Designing an antibody Fv against mannose-6-phosphate isomerase

The site on this target, mannose-6-phosphate isomerase from Pseudomonadota, poses a problem of mixed chemistry. Charged side chains lie among aliphatic and aromatic ones, many of them on loops, so a binder has to cover greasy surface without burying a charge that has no partner. Every verdict on binding here is computed from a modelled interface, so neither structures nor outcomes are measured.

The target sequence is: MPHPMKLSRADWLRGPDRWRGHVDGARFGAGVTVLFYATETVGEGPKLHVHTYDEIFVIRQGRARFTIGDETIDAEEGDVLFGPANVPHKFVNLGPGRLDTVDIHHSPEWVQTNLE

The starting Fv is: VH: EVKLHQSGAELVNPGASVKISCKAPGYSSSLLILEWVKQRPGHGLEWIGEIAINIGVTNYNEKFKDKATFTADTSSNTAYMQLSSLTSDDSAVYYCAKYTFRYWGQGTTVTVSS VL: DIELTQSPSSMYASLGERVTITCKASQDIEEDLNWFQQKPGKSPKTLIYHATDLEDGVPSRFSGSGSGQDYSLIISSLEFEDMGIYYCLQDMSIPFTFGGGTKLELK

Predicted complex (target, then binder):
Amino acid sequence: MPHPMKLSRADWLRGPDRWRGHVDGARFGAGVTVLFYATETVGEGPKLHVHTYDEIFVIRQGRARFTIGDETIDAEEGDVLFGPANVPHKFVNLGPGRLDTVDIHHSPEWVQTNLE
Amino acid sequence: EVKLHQSGAELVNPGASVKISCKAPGYSSSLLILEWVKQRPGHGLEWIGEIAINIGVTNYNEKFKDKATFTADTSSNTAYMQLSSLTSDDSAVYYCAKYTFRYWGQGTTVTVSS
Amino acid sequence: DIELTQSPSSMYASLGERVTITCKASQDIEEDLNWFQQKPGKSPKTLIYHATDLEDGVPSRFSGSGSGQDYSLIISSLEFEDMGIYYCLQDMSIPFTFGGGTKLELK
Repeated sequence: MPHPMKLSRADWLRGPDRWRGHVDGARFGAGVTVLFYATETVGEGPKLHVHTYDEIFVIRQGRARFTIGDETIDAEEGDVLFGPANVPHKFVNLGPGRLDTVDIHHSPEWVQTNLE
Repeated sequence: EVKLHQSGAELVNPGASVKISCKAPGYSSSLLILEWVKQRPGHGLEWIGEIAINIGVTNYNEKFKDKATFTADTSSNTAYMQLSSLTSDDSAVYYCAKYTFRYWGQGTTVTVSS
Repeated sequence: DIELTQSPSSMYASLGERVTITCKASQDIEEDLNWFQQKPGKSPKTLIYHATDLEDGVPSRFSGSGSGQDYSLIISSLEFEDMGIYYCLQDMSIPFTFGGGTKLELK
């Protein structure tokens, strides 16, 4: 039976100015993995890639341009996007300022095939 | 500062088992994941696997799944690794490390007599 | 499994010299790459995590760089206490894997 638990930011965060890391569910018996992504740089973002599982993106701060399959979607703080399994996607910081996302992978492990 | 303390050196016979401990200081409601690493002279470092002490969830490197067994005692904040069916290939220094590998125990030398 | 190919396996360098050690991953590891120093008889000590982030208390002459599959550890001006063995580690995917190590010796 799954046990309640807390993983503190210090346990997955690398560097004081980075809100980047991942918490793979396999490490505590969960079926999802949480990725944290942030950048201060306009135009920066994950290159085109694909997963064999669904992904949900939560825009916590800033603005981003997503490419999901053939669709281009501009998103802002508070938006939630869905990236279906086996559909290539990427996003970039549109600015101004910082982009901060929480990306939920429907997998106990982060598995990624880079296409760019 | 997290200090990990491991049990002392072991000299064991082939075919026997050995159990190594790794104690983390302090008690916390935070998830404590301990990593186990093997180091043989000339073979570098190998990740054996990990255990989340407070919930008992384990992940093993497939190479070691029939060699190593992880257990934990949450009340003492201690992880254990049992190595079974020992051979000379198991003679090594074994480390525990905290998740992200930023804190390491002092190492436990296991010597399997020939 | 993700393989890390570390180069060189050993090297000699002079005090004050700039030293570069490389680590190549068999696939993109998204900067989940760590560097460690190990001195004889001691546990590994973290130098760099997340490819570029310097661990607290590590001298600023150490730096890390790289992305994707190609990563480097740089010592800008070698000091006597920098002798030892250096390892890279990927912690993106289990099983976590180490590079083969680089033994750094004084010339």

HC and LC mark the binder's heavy and light chains, and numbering is sequential along each chain instead of following an antibody scheme. Each design is made from, and compared with, the current lead. At the outset that is the starting Fv, which cannot be placed on the target with confidence.

HC Val57Ile, in CDR-H2, is predicted to weaken binding. The replacement adds one carbon to a branched hydrophobic side chain. Neither version has a reliable pose, so there are no contacts to explain the loss.

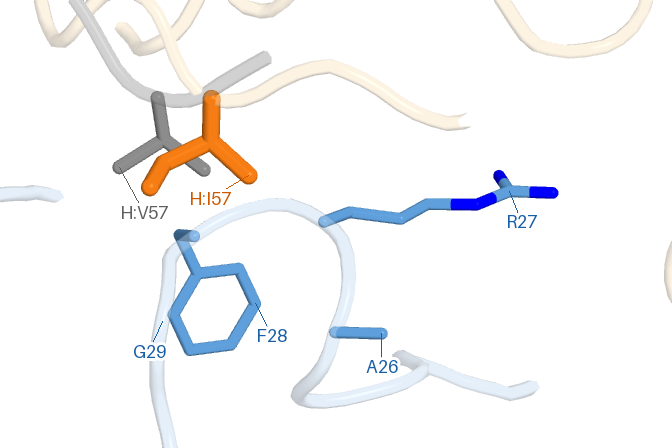
HC Val57Ile is shown with the old side chain in gray, the new one in orange, and target Ala26, Arg27, Phe28 and Gly29 in blue. These views use one predicted model apiece and draw its polar contacts as dashes; the description keeps to bonds found in a majority of the models.

LC Met92Val, in CDR-L3, is expected to hurt. A long, flexible side chain becomes a short, branched one, but the binding mode remains uncertain and the cost cannot be traced to a target residue.

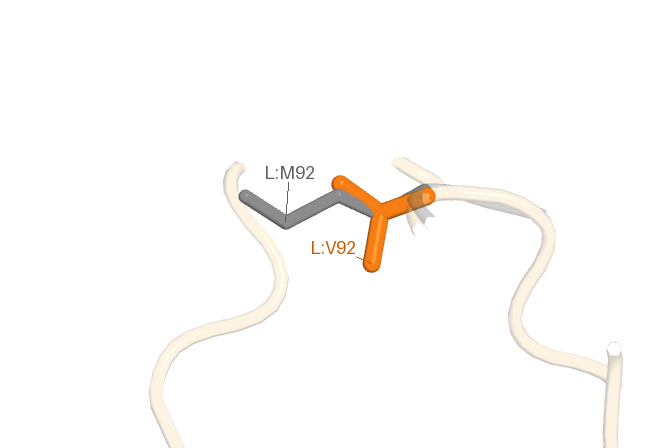
LC Met92Val is shown with the old binder laid onto the new pose and no target residue near enough to draw.

Next door, LC Ser93Glu is predicted to be harmful. It puts a negative charge where CDR-L3 has a small hydroxyl. Without a trustworthy placement, what that charge faces is unknown.

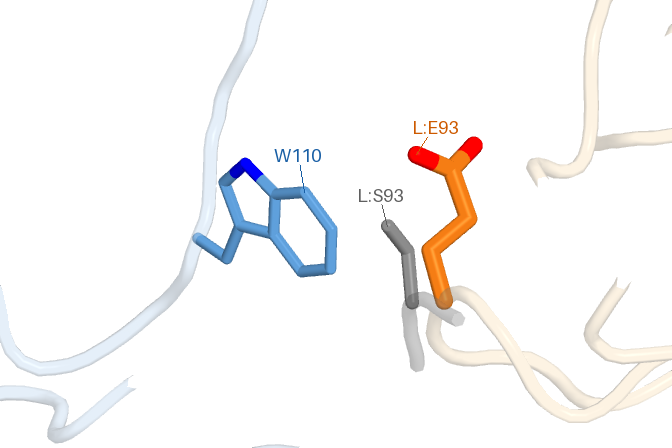
LC Ser93Glu is shown with target Trp110.

With HC Val57Thr, the prediction is weaker binding. Threonine keeps roughly the shape of valine and trades a methyl for a hydroxyl. The pose is still unresolved, so all one can say is that valine fares better than both a larger and a more polar relative.

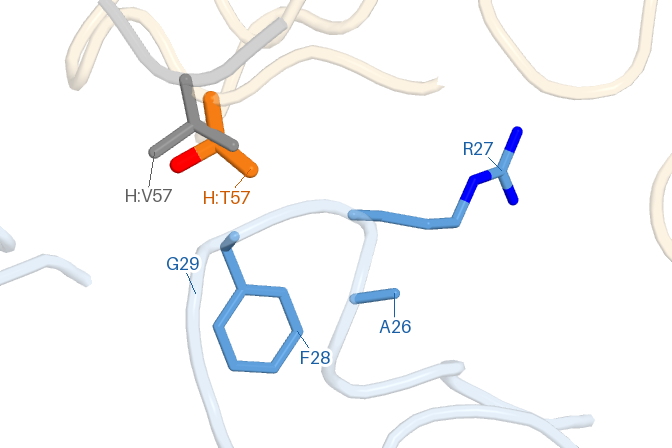
HC Val57Thr is shown with target Ala26, Arg27, Phe28 and Gly29.

HC Ile55Asp, also in CDR-H2, is predicted to be damaging. Aspartate is much more costly to bury than isoleucine, which could matter, although no dependable contacts are available to support that idea.

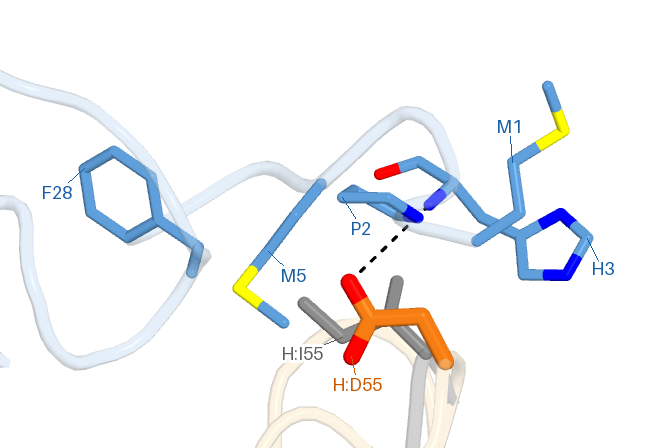
HC Ile55Asp is shown with target Met1, Pro2, His3, Met5 and Phe28.

In CDR-L3, LC Phe96Tyr is expected to hurt. The only addition is a hydroxyl at the tip of the ring. The Fv has no settled position with or without it, leaving the reason open.

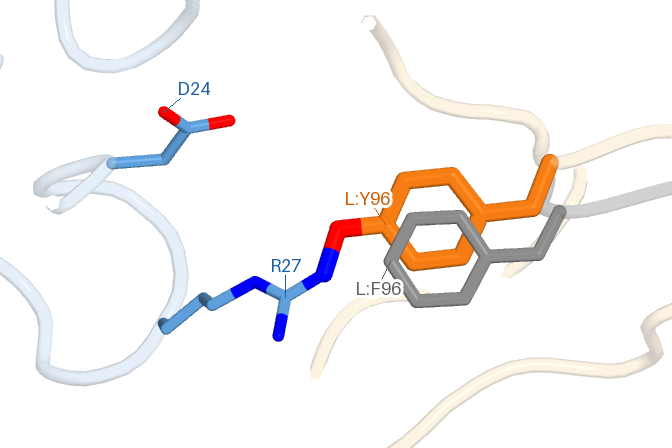
LC Phe96Tyr is shown with target Asp24 and Arg27.

HC Glu35Thr, in CDR-H1, is predicted to weaken binding. It shortens the side chain and removes a negative charge, and the model is again too uncertain to say which matters. The starting Fv remains the current lead.

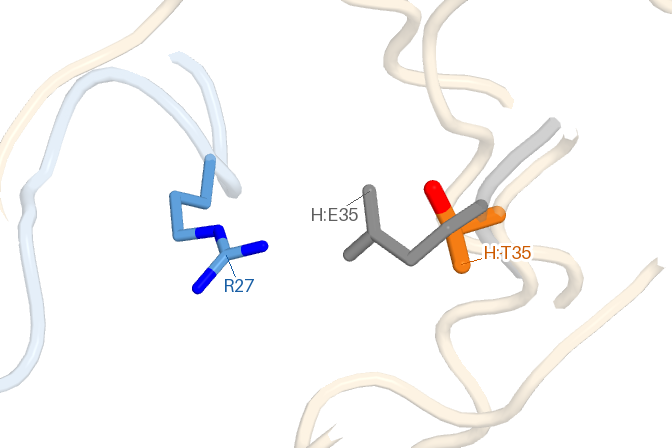
HC Glu35Thr is shown with target Arg27.

LC Glu30Tyr, in CDR-L1, is predicted to strengthen binding greatly. The Fv now takes up a credible pose, with the new tyrosine lying against Trp110 in a target loop. An aromatic ring offers the indole a broad, largely nonpolar face that glutamate lacks, and this plausibly anchors the complex. The design becomes the current lead, and LC Tyr30 is carried forward.

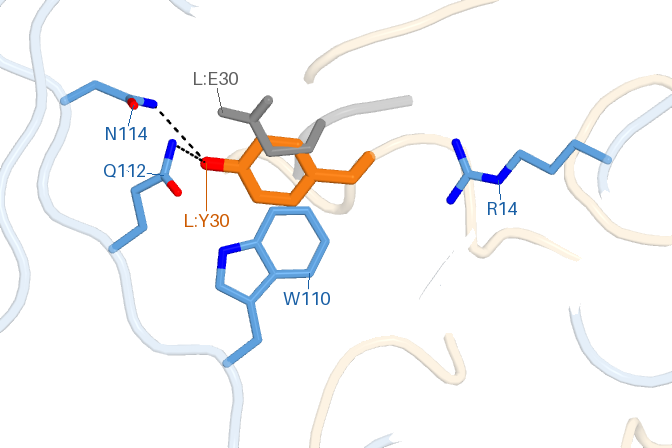
LC Glu30Tyr is shown with target Arg14, Trp110, Gln112 and Asn114.

Two residues along, LC Asp32Tyr is predicted to be very damaging. In the current lead, the aspartate forms a salt bridge with target Arg14 and a hydrogen bond to target His22. With tyrosine, the Fv can no longer be placed reliably. The likely reason is that this spot calls for a carboxylate, and a neutral ring cannot balance the arginine's charge.

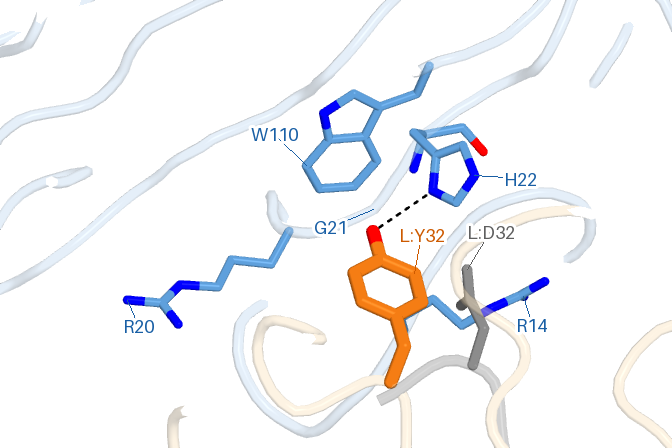
LC Asp32Tyr is shown with target Arg14, Arg20, Gly21, His22 and Trp110.

HC Asn54Ser, in CDR-H2, is predicted to be harmless, leaving binding about the same. Both side chains only graze target His3 and Met5, so there seems to be little at stake. Elsewhere, HC Leu31 loses its contact with target Phe28 at no evident cost. The current lead keeps asparagine.

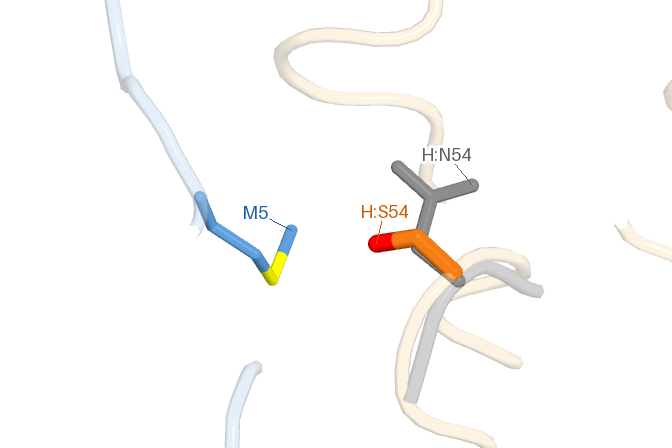
HC Asn54Ser is shown with target Met5.

In CDR-H3, HC Tyr99Asp is expected to hurt badly. The tyrosine rests against target Leu7, Asp11 and Arg27, whereas the aspartate makes no lasting contact. HC Glu50 and LC Phe96 also stop packing against target Arg27, suggesting that the ring helps organize this part of the interface. LC Tyr30 gains a contact with target Gln112 and LC Asp91 a salt bridge with target Arg14, but these do not compensate. A nearby arginine is apparently not reason enough to swap a well-packed ring for an acid.

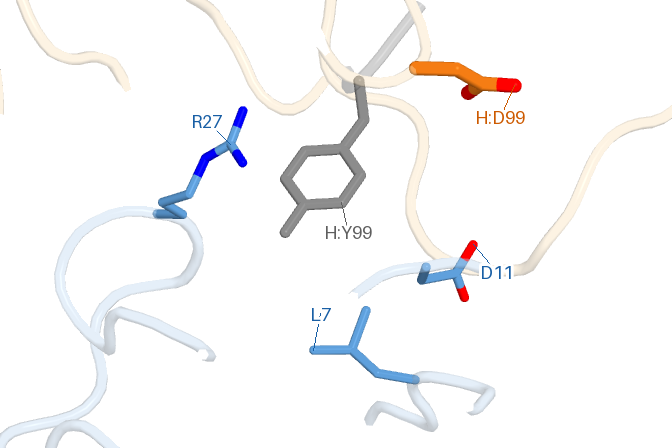
HC Tyr99Asp is shown with target Leu7, Asp11 and Arg27.

HC Ile55Leu is predicted to be tolerated, with no clear gain or loss. Isoleucine sits against target Met5 and Phe28, and leucine keeps both contacts while also reaching target His3. This hydrophobic patch seems indifferent to where the side chain branches. Isoleucine stays in the current lead.

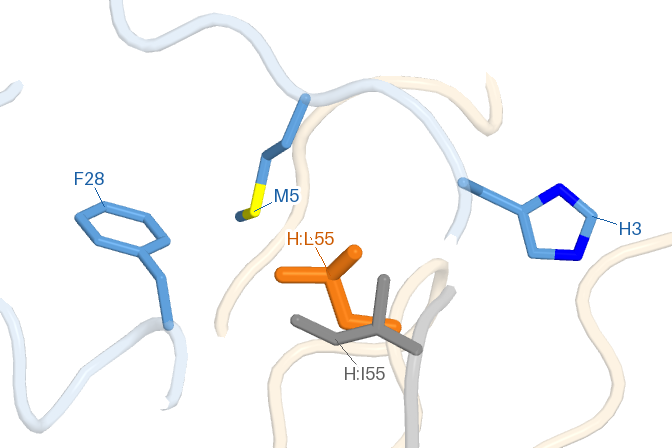
HC Ile55Leu is shown with target His3, Met5 and Phe28.

LC Tyr30Leu is predicted to weaken binding sharply. The ring that meets target Trp110 is gone, and confidence in the pose goes with it. Since neither glutamate nor leucine supports a defined complex, the benefit of tyrosine probably goes beyond removing a charge or adding hydrophobicity. Its flat ring, its hydroxyl or both appear to matter.

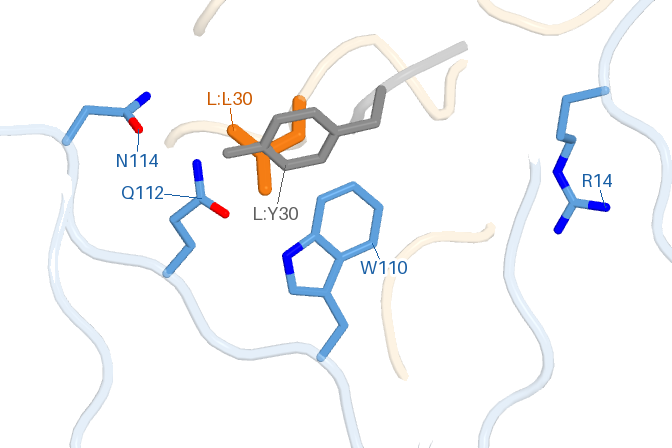
LC Tyr30Leu is shown with target Arg14, Trp110, Gln112 and Asn114.

LC Phe96Trp is predicted to be very harmful. Either ring lies against target Arg27, but with tryptophan the Fv shifts on the target. HC Asn59 now touches target Ala26, LC Tyr30 touches target Gln112, and LC Asp91 forms a salt bridge with target Arg14. Those gains do not explain a loss. One possibility is that the larger indole does not fit and pushes the interface into a poorer arrangement.

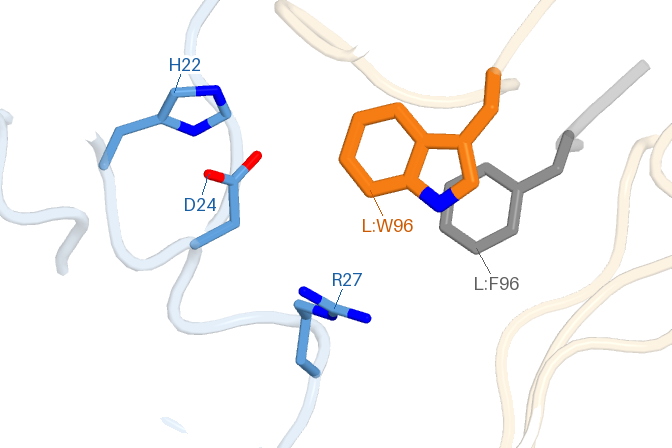
LC Phe96Trp is shown with target His22, Asp24 and Arg27.

HC Thr100Pro, in CDR-H3, is expected to help. Threonine hardly reaches target Asp11, a helix residue, while proline packs against it. Around it, HC Ala52 gains contact with target Met5, HC Leu31 comes away from target Met5 and Phe28, and HC Tyr99 from target Asp11. Proline restricts the backbone, so the benefit may come from loop shape as much as from the new contact. This design takes over as the current lead.

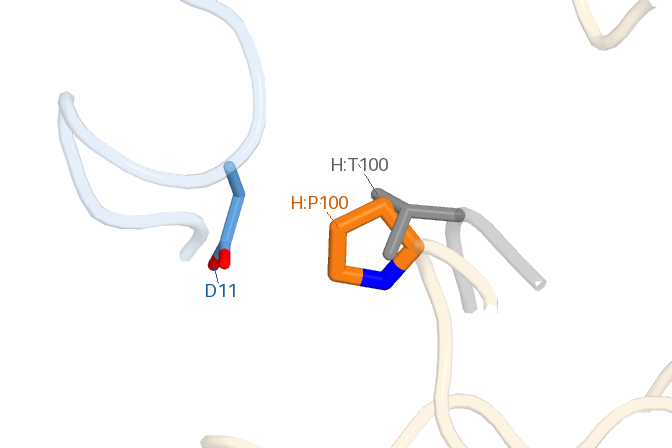
HC Thr100Pro is shown with target Asp11.

In CDR-H1, HC Ile33Arg is predicted to be severely damaging. Isoleucine provides a neutral surface for target Arg27. The new arginine still touches that residue and adds target Phe28, but it brings two positive charges close together, and HC Ala52 loses target Met5. Repulsion is the most likely cause, outweighing the extra packing.

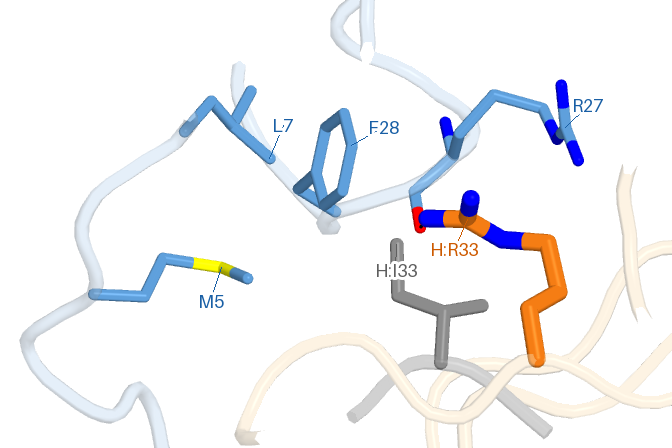
HC Ile33Arg is shown with target Met5, Leu7, Arg27 and Phe28.

HC Leu31Asp, in the same loop, is predicted to be advantageous. In the current lead, leucine simply leans on target Lys6, whereas aspartate forms a salt bridge with it. LC Asp32 also gains packing against target Arg14. Because the leucine has already left target Met5 and Phe28, there is probably little hydrophobic contact to sacrifice for the charge pair. The replacement joins the current lead.

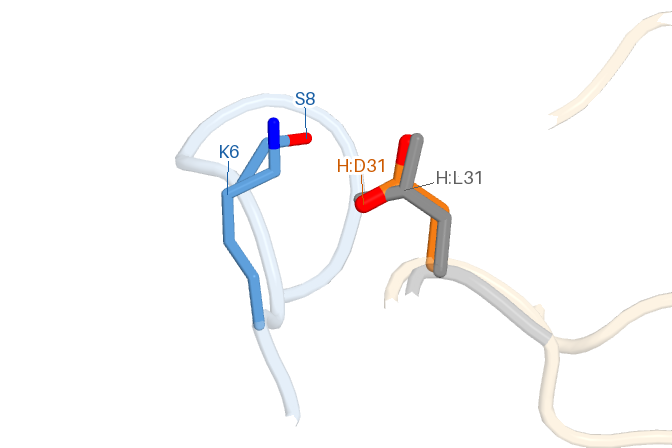
HC Leu31Asp is shown with target Lys6 and Ser8.

LC Asp32Trp is predicted to weaken binding. The indole spreads over target Arg14, Gly21 and His22, and LC Met92 gains a backbone hydrogen bond to target His22. However, the aspartate's salt bridge to Arg14 and its hydrogen bond to His22 are lost. Both aromatic replacements here fall short, which suggests that added surface cannot stand in for these polar interactions. Aspartate is retained.

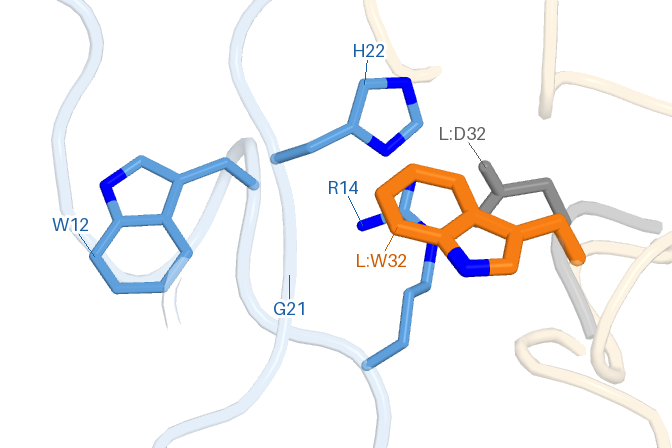
LC Asp32Trp is shown with target Trp12, Arg14, Gly21 and His22.

The best design overall combines LC Glu30Tyr with HC Leu31Asp/Thr100Pro. It is predicted to bind far better than the starting Fv, although confidence in its modelled interface is only moderate.

Its sequence is: VH: EVKLHQSGAELVNPGASVKISCKAPGYSSSDLILEWVKQRPGHGLEWIGEIAINIGVTNYNEKFKDKATFTADTSSNTAYMQLSSLTSDDSAVYYCAKYPFRYWGQGTTVTVSS VL: DIELTQSPSSMYASLGERVTITCKASQDIYEDLNWFQQKPGKSPKTLIYHATDLEDGVPSRFSGSGSGQDYSLIISSLEFEDMGIYYCLQDMSIPFTFGGGTKLELK

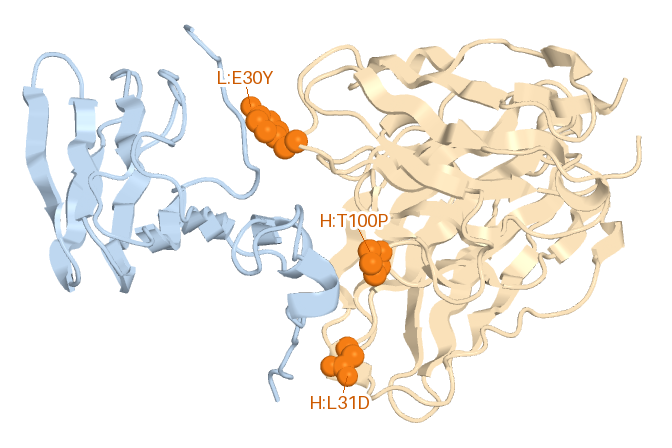
The whole final complex is shown with the target in pale blue, the binder in pale orange, and the side chains that differ from the start as orange spheres.

On the light chain, the predictions favor above all a tyrosine at position 30. In the final model it packs against target Trp110 and hydrogen bonds to target Gln112 and Asn114, with LC Met92 also touching the tryptophan. They also favor opposite charges facing the target's charged groups: HC Asp31 for Lys6, LC Asp32 and LC Asp91 for Arg14, HC Glu35 and HC Glu50 for Arg27, and HC Lys98 for Asp11. Of these, only HC Asp31 and LC Asp32 are backed by replacements made in a defined pose.

Around target Arg27, the predictions favor neutral packing from HC Ile33, HC Tyr99 and LC Phe96 alongside those acids. Proline is preferred to threonine at HC position 100, perhaps for loop shape, since its contact with target Asp11 is not prominent in the final model. Target Met5 and Phe28 suit an aliphatic residue at HC position 55, either isoleucine or leucine, while HC position 54 accepts asparagine or serine.

The predictions argue against a positive charge at HC position 33, an aromatic ring in place of LC Asp32, a smaller nonaromatic residue in place of LC Tyr30 or HC Tyr99, and a bulkier ring at LC position 96. On this surface, extra contacts are not expected to pay for a broken charge pair or a disturbed fit.